# Interface mutations in a minibinder against restriction endonuclease subunit S

Target, restriction endonuclease subunit S from the Terrabacteria group: MNRMKLGEILSVKHGWAFKGEYFAEDGEQSILTPGNFFEKGGFKPNNGKERYYTGVYPKEYLCHKGDLIVAMTQQAEGLLGSTALVPENDKYLHNQRIGLITCDEKRLNKLFAYYLFMTKSVREQLERSSSGTKVKHTSPEKIYDVEVEIPDVISQQKIANLLWSVDEKIANNKAINDNLPYQSLMVA

Starting minibinder, 66 residues: MSRYERILEALREELRRAPDPDEVLQKLFDTIEDFVSRGILSPEEGLRKLVEAAKIRREALKRLRQ

Co-folded model of the target and the binder:
Amino acid sequence: MNRMKLGEILSVKHGWAFKGEYFAEDGEQSILTPGNFFEKGGFKPNNGKERYYTGVYPKEYLCHKGDLIVAMTQQAEGLLGSTALVPENDKYLHNQRIGLITCDEKRLNKLFAYYLFMTKSVREQLERSSSGTKVKHTSPEKIYDVEVEIPDVISQQKIANLLWSVDEKIANNKAINDNLPYQSLMVA
Amino acid sequence: MSRYERILEALREELRRAPDPDEVLQKLFDTIEDFVSRGILSPEEGLRKLVEAAKIRREALKRLRQ
């Protein structure tokens, strides 16, 4: 187990400030918001409340399936530091309030990082360092100061894959019972 | 201490003393996985216990290298 700061093993990029004049009720790409995150982690679809974008934007802000994103602004209690995996290619735009996490794969497994941000220890550190009174927010620099104690990367892979397989099993059973699209439940 | 926590503690103690920590670790991982899949542990609780188990295994390997 190695005690370290997250800034040693990951980086966080801000998204782009999309112009409000190009927001639309329909379109091909939607803007990620904090509402796309479950408080405990996972991607939350905005079913019927998506904010589409029809303007020009730098190509680098178009997300890919499996991109690890983090909520850096809290509109609901407990949301700060929640993570999600982008569910599909070429649909979601990386908004300024959302962080894109890139892991040093030799030291931090991406799927392990997804679960690591679900822990009470990480969430409490982000909450303590957060800014604002009504709408709390964090920053890449504050995320970098989070202290963690993590196993070697091989153990991380085993742990993350085990938890992911359980989540897939739970989501599949829920889709069968609720008659919901399997893929939309598996996005976490 | 719940019945489930007693089971996990017994496996953790077995792991600490194990002549082959990897074999016992697999048993502990399988048990934690089962508890998460059955809803006995939340996914967050499962992560904490899996990380704890990996820590104990590392400590046990250091003892054996002595």

The site is a mostly helical, hydrophobic surface that includes target Phe112, Tyr115, Ile159, Leu162, Leu163 and Val166, and the binder meets it with helices 2 and 3. All structures here are models, and every effect on binding is predicted, not measured. Each mutant is compared with the parent sequence, meaning the best design up to that point.

## 1. Leu47→Asn

Leu47→Asn, in binder helix 3, is expected to reduce affinity sharply. Leucine lies against target Phe112, Tyr115, Thr119 and Leu163, whereas the mutant cannot be placed reliably. A polar amide is probably costly to bury here.

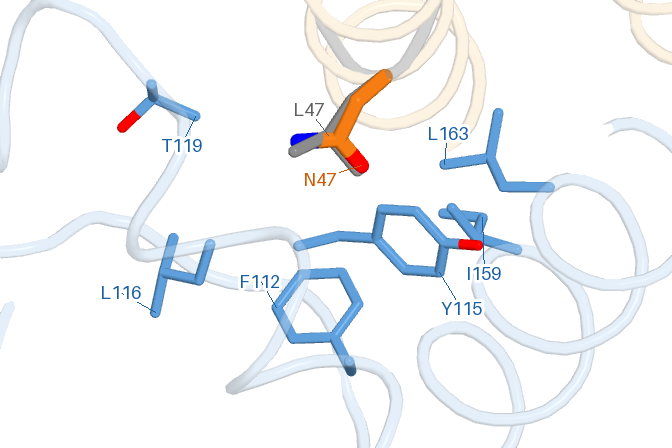
Leu47→Asn laid onto the parent pose near target Phe112, Tyr115 and Leu163, with the old side chain gray, the new orange and target residues blue. Dashes in these pictures mark polar contacts in a single prediction; only those that persist from model to model count as bonds in the text.

## 2. Pro43→Arg and Lys55→Arg

Together, Pro43→Arg and Lys55→Arg in helix 3 are expected to enhance affinity greatly. Proline only grazes the target, while Arg43 forms a salt bridge with target Asp167, hydrogen-bonds to the Gly41 backbone and rests on Met118. Arg55 retains contact with target Met1 and adds a salt bridge to Glu149. Either new charge pair could contribute, and both mutations enter the parent sequence.

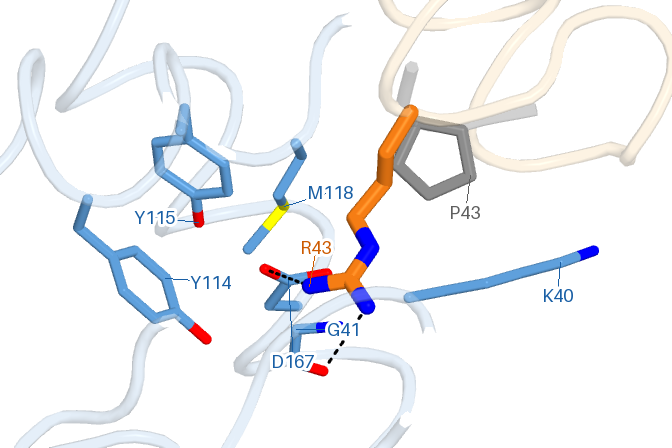
Pro43→Arg with target Gly41, Met118 and Asp167.

## 3. Glu33→Asp and Arg55→Val

A large reduction in affinity is expected from Glu33→Asp with Arg55→Val. Glu33, in helix 2, contacts target Leu162, Ser165 and Val166 and pairs with Lys169, while Arg55 pairs with target Glu149. The mutant has no dependable binding mode, perhaps because aspartate reaches less far and valine lacks a charge.

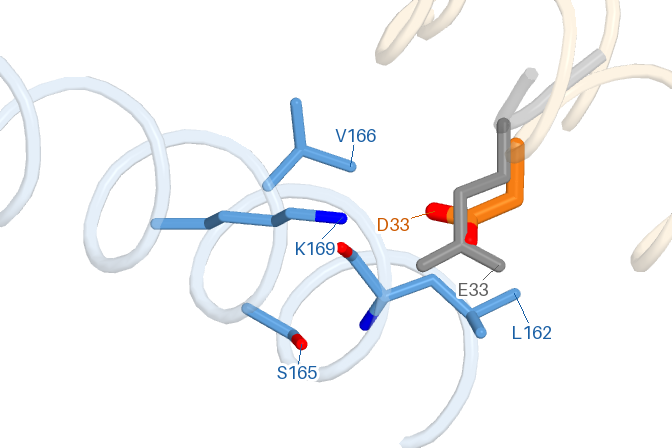
Glu33→Asp with target Leu162, Ser165, Val166 and Lys169.

## 4. Arg43→Gly and Val51→Tyr

Combining Arg43→Gly and Val51→Tyr is expected to reduce affinity severely, and the binder's placement becomes uncertain. Glycine cannot pair with target Asp167, and tyrosine may crowd the space that valine occupies among target Met1, Phe112 and Pro151.

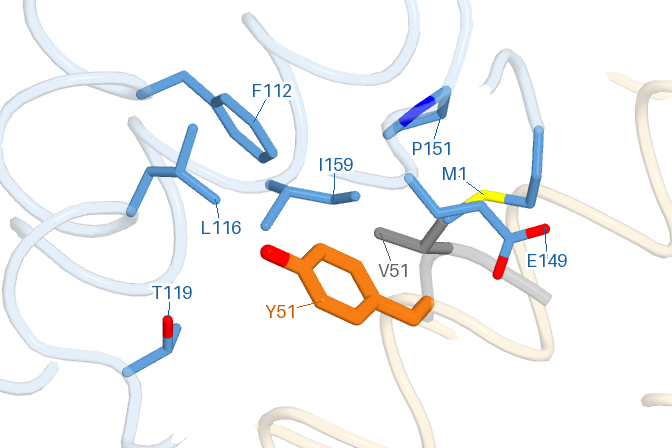
Val51→Tyr with target Met1, Phe112 and Pro151.

## 5. Leu50→Gln

With Leu50→Gln, expected affinity is greatly reduced. Leucine nestles among target Ile159, Leu162 and Leu163, and no convincing complex emerges with glutamine. The likely reason is that these aliphatic side chains offer an amide no hydrogen-bond partner.

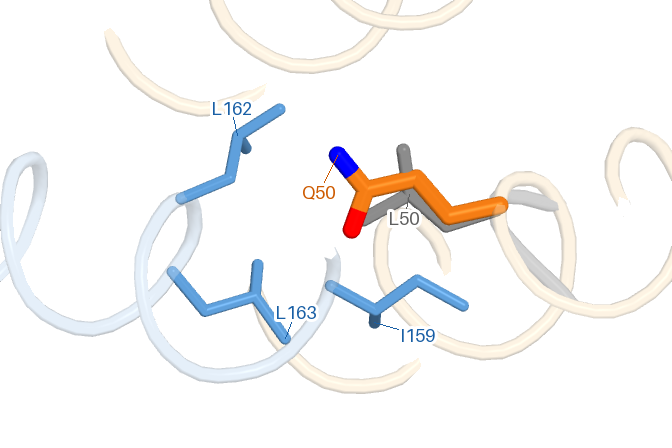
Leu50→Gln laid onto the parent pose near target Ile159, Leu162 and Leu163.

## 6. Leu47→Phe

Leu47→Phe is expected to enhance affinity substantially. The ring keeps leucine's contacts with target Phe112, Tyr115, Thr119 and Leu163 and also reaches Leu116 and Ile159. Fuller occupation of this pocket appears to outweigh a lost contact between binder Val51 and target Pro151. Phe47 joins the parent sequence.

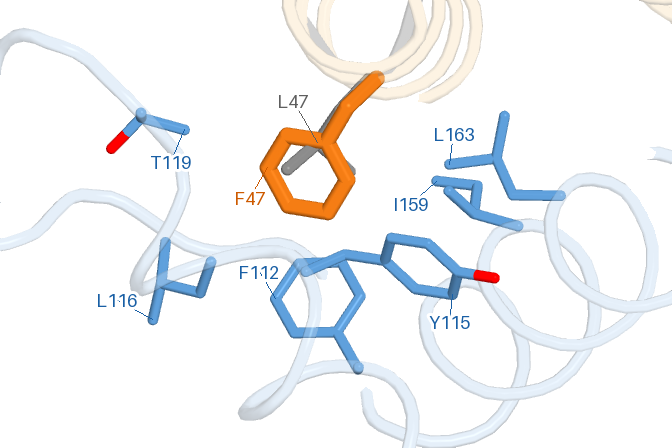
Leu47→Phe with target Phe112, Tyr115, Leu116 and Ile159.

## 7. Arg43→Trp and Ala54→Asp

The pair Arg43→Trp and Ala54→Asp is expected to reduce affinity markedly. Tryptophan lies on target Met118 and Thr119 but gives up arginine's salt bridge and backbone hydrogen bonds. Asp54 gains a hydrogen bond to target Ser155, though its charge may be unwelcome near Pro151 and Ile159. Binder Phe47 and Val51 also lose contact with target Ile159 and Phe112, respectively.

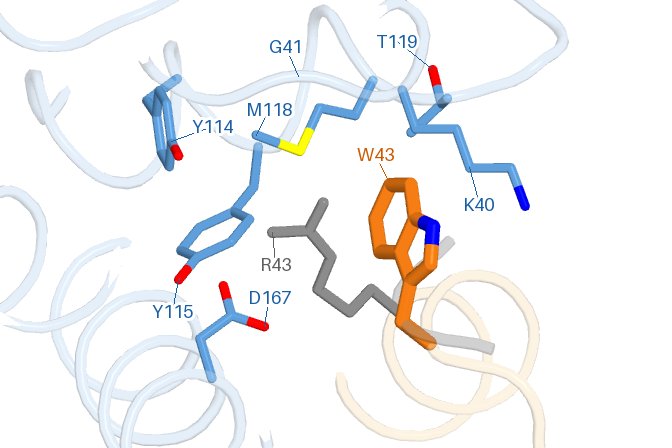
Arg43→Trp with target Met118, Thr119 and Asp167.

## 8. Glu44→Lys

The charge reversal Glu44→Lys is expected to reduce affinity strongly. Glutamate rests against target Thr119, while lysine merely brushes Met118, Thr119 and Lys120. Repulsion from target Lys120 may compound the lost packing.

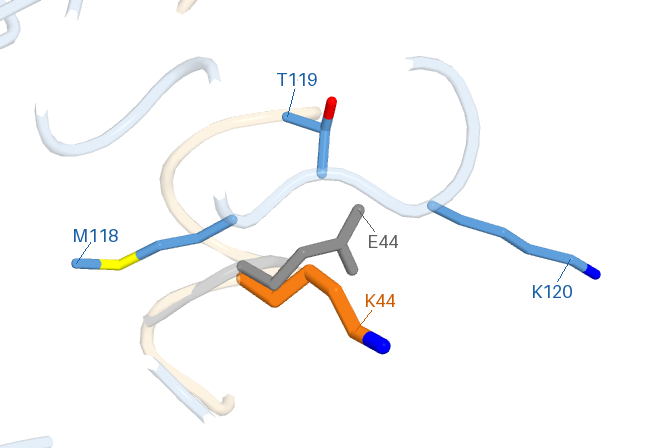
Glu44→Lys with target Met118, Thr119 and Lys120.

## 9. Ala54→Gly

Much reduced affinity is expected for Ala54→Gly. Alanine only skims target Pro151, Ser155 and Ile159, and glycine makes no persistent contact. So small a difference hardly explains the result; glycine may instead destabilize helix 3.

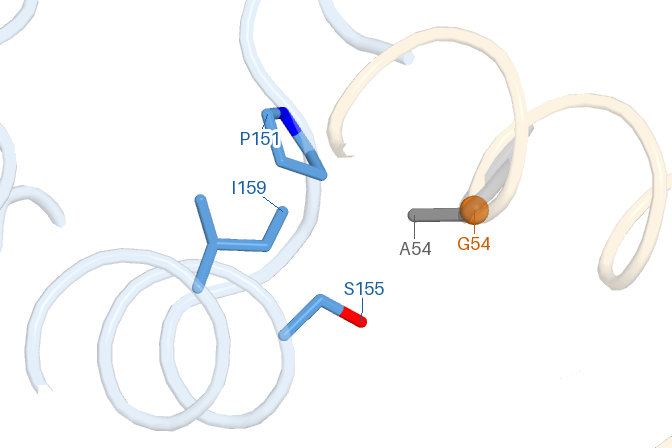
Ala54→Gly with target Pro151, Ser155 and Ile159.

## 10. Glu33→Asp and Phe47→Val

Glu33→Asp with Phe47→Val is expected to reduce affinity steeply, leaving no well-defined complex. Valine probably underfills the pocket that held the ring, and aspartate offers less aliphatic surface to target Leu162 and Val166. The two effects cannot be separated.

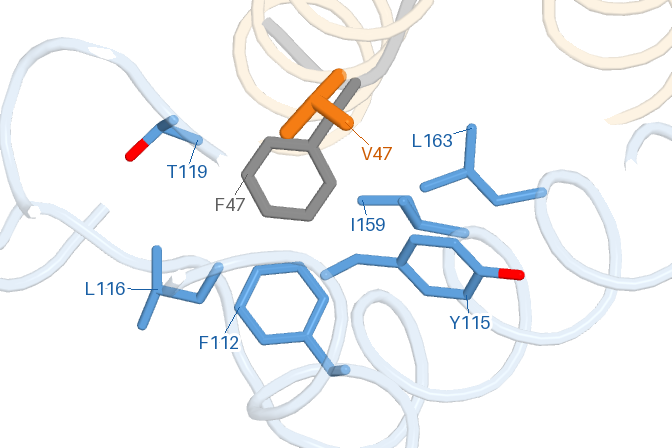
Phe47→Val with target Phe112, Tyr115, Leu116 and Leu163.

## 11. Phe47→Trp and Arg58→Phe

Introducing Phe47→Trp and Arg58→Phe is expected to reduce affinity greatly. Tryptophan meets the same pocket residues as phenylalanine, and position 58 stays in marginal contact with target Met1. However, binder Arg43, Glu44 and Val51 lose their packing against target Met118, Thr119 and Phe112, respectively. The larger ring may be propping helix 3 away, although it is not tested alone.

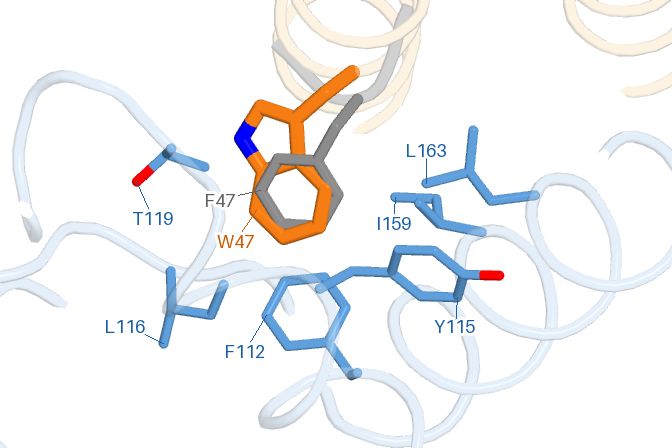
Phe47→Trp with target Phe112, Tyr115, Leu116 and Thr119.

## 12. Arg43→Tyr and Ala54→Leu

For Arg43→Tyr with Ala54→Leu, the expected reduction in affinity is large. Tyrosine hydrogen-bonds to target Asp167 but forfeits the salt bridge and the bonds to the Lys40 and Gly41 backbone. Leu54 settles against target Pro151 and Ile159, yet binder Phe29 parts from target Ile159 and binder Val51 from target Phe112, which suggests crowding.

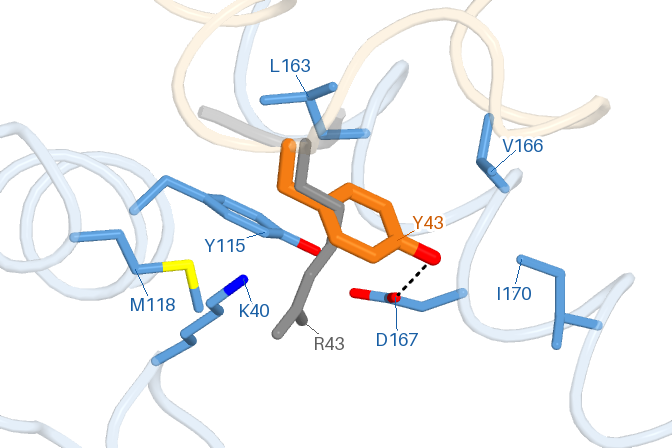
Arg43→Tyr with target Tyr115, Val166 and Asp167.

## 13. Glu33→Phe and Glu44→Ala

Glu33→Phe and Glu44→Ala are jointly expected to reduce affinity substantially. Phe33 still covers target Leu162 and Val166 and adds Ser165, but Ala44 falls short of target Thr119. Binder Arg43 also loses its hydrogen bond to target Lys40. The added hydrophobic surface apparently does not compensate.

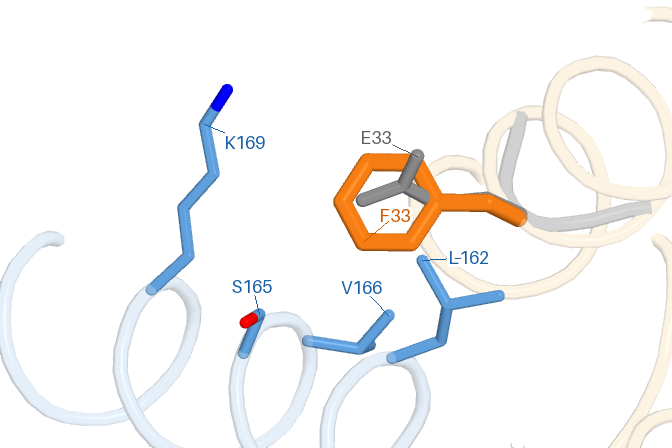
Glu33→Phe with target Leu162, Ser165 and Val166.

## 14. Arg43→Pro and Phe47→Ser

Severely reduced affinity is expected when Arg43→Pro accompanies Phe47→Ser. The mutant finds no reliable orientation, plausibly because proline removes the charge facing target Asp167 and small, polar serine leaves the hydrophobic pocket largely empty.

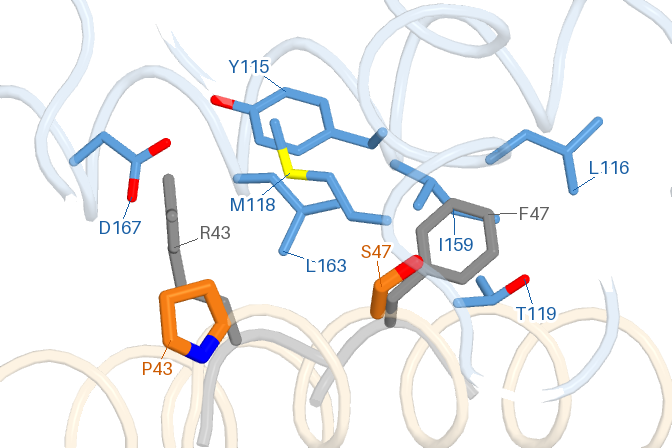
Phe47→Ser and Arg43→Pro with target Tyr115, Leu163 and Asp167.

## 15. Phe47→Leu and Leu50→Ile

Phe47→Leu plus Leu50→Ile is expected to reduce affinity sharply, and the bound geometry becomes uncertain. Leucine at 47 reverses an earlier gain, but mutant 2 has that residue and forms a defined interface. The only difference from that design is Ile50, whose β-branched shape may fit poorly against target Ile159, Leu162 and Leu163.

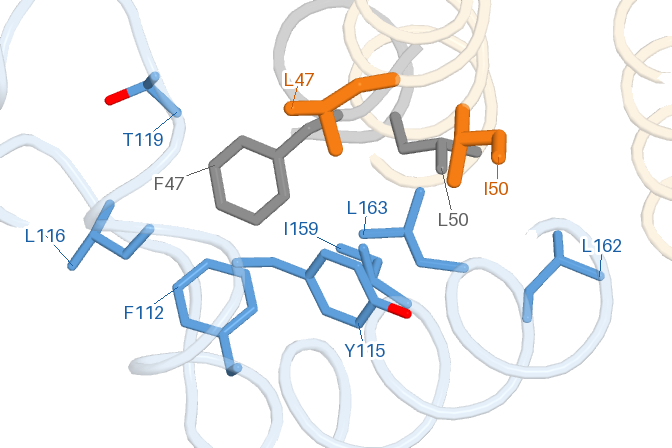
Phe47→Leu and Leu50→Ile with target Phe112, Ile159, Leu162 and Leu163.

## 16. Arg43→Tyr and Phe47→Met

Pairing Arg43→Tyr with Phe47→Met is expected to reduce affinity strongly. Tyrosine again replaces the salt bridge to target Asp167 with a hydrogen bond, and methionine meets most of the pocket but misses target Ile159. Both the lost charge and the less complete packing may matter.

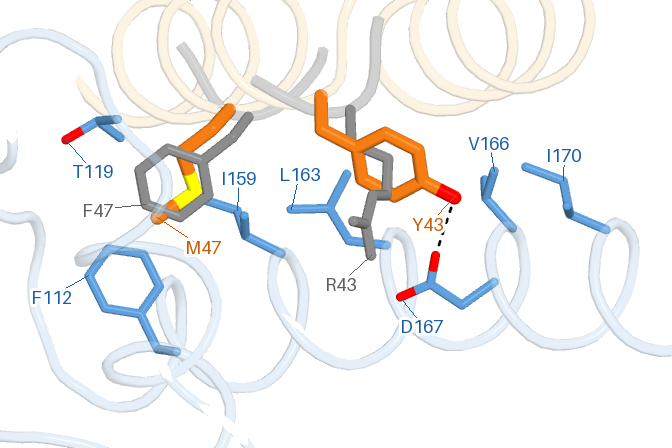
Phe47→Met and Arg43→Tyr with target Phe112, Ile159, Asp167 and Ile170.

## 17. Ala54→Val and Arg58→Glu

Ala54→Val with Arg58→Glu is expected to enhance affinity. Both old side chains scarcely reach the target. Val54 now sits against target Ser155, and Glu58 lies along target Met1 and hydrogen-bonds to its backbone, despite the like charge of Asp152 nearby. Elsewhere, binder Val36 meets target Leu163, Glu44 bonds to the target Lys120 backbone, and Arg55 regains its salt bridge with target Glu149. The binder seems better seated, though neither mutation can be credited alone. Both are kept.

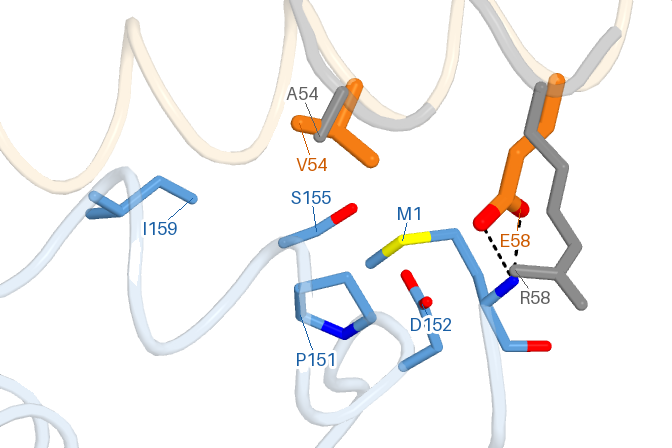
Ala54→Val and Arg58→Glu with target Met1, Asp152 and Ser155.

## The final design and the target's preferences

Mutant 17 is the best design overall, with predicted affinity far above that of the starting binder. It carries Pro43→Arg, Leu47→Phe, Ala54→Val, Lys55→Arg and Arg58→Glu.

Final sequence: MSRYERILEALREELRRAPDPDEVLQKLFDTIEDFVSRGILSREEGFRKLVEAVRIREEALKRLRQ

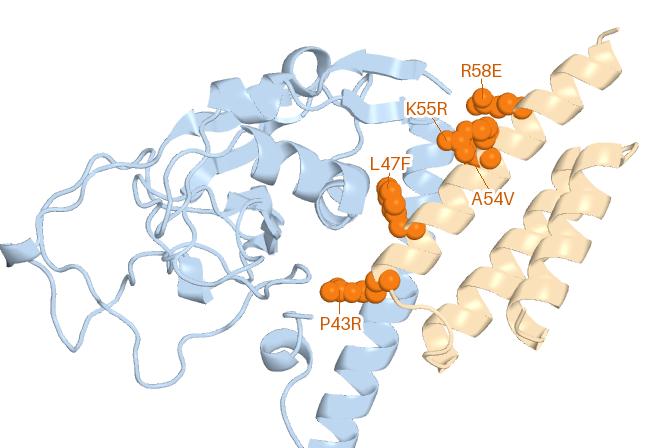
The final complex, with the target pale blue, the binder pale orange and side chains that differ from the start as orange spheres.

The predictions favor a closely fitted hydrophobic center on binder helix 3: phenylalanine at 47 in the pocket around target Phe112, Tyr115 and Leu116, and leucine at 50 against target Ile159, Leu162 and Leu163. Binder Phe29, Val36, Val51 and a compact valine at 54 extend this packing.

Around that center, the models prefer long, charged side chains. Arginines at 43 and 55 pair with target Asp167 and Glu149, glutamates at 44 and 58 bond to the target backbone, and glutamate at 33 lies across target Leu162 and Val166.

The predictions argue against polar residues at 47 or 50, isoleucine at 50, lysine at 44 and glycine at 54. Replacing Arg43 or Glu33, or placing bulkier residues at 47, 51 or 54, also looks unfavorable, though that evidence comes only from double mutants.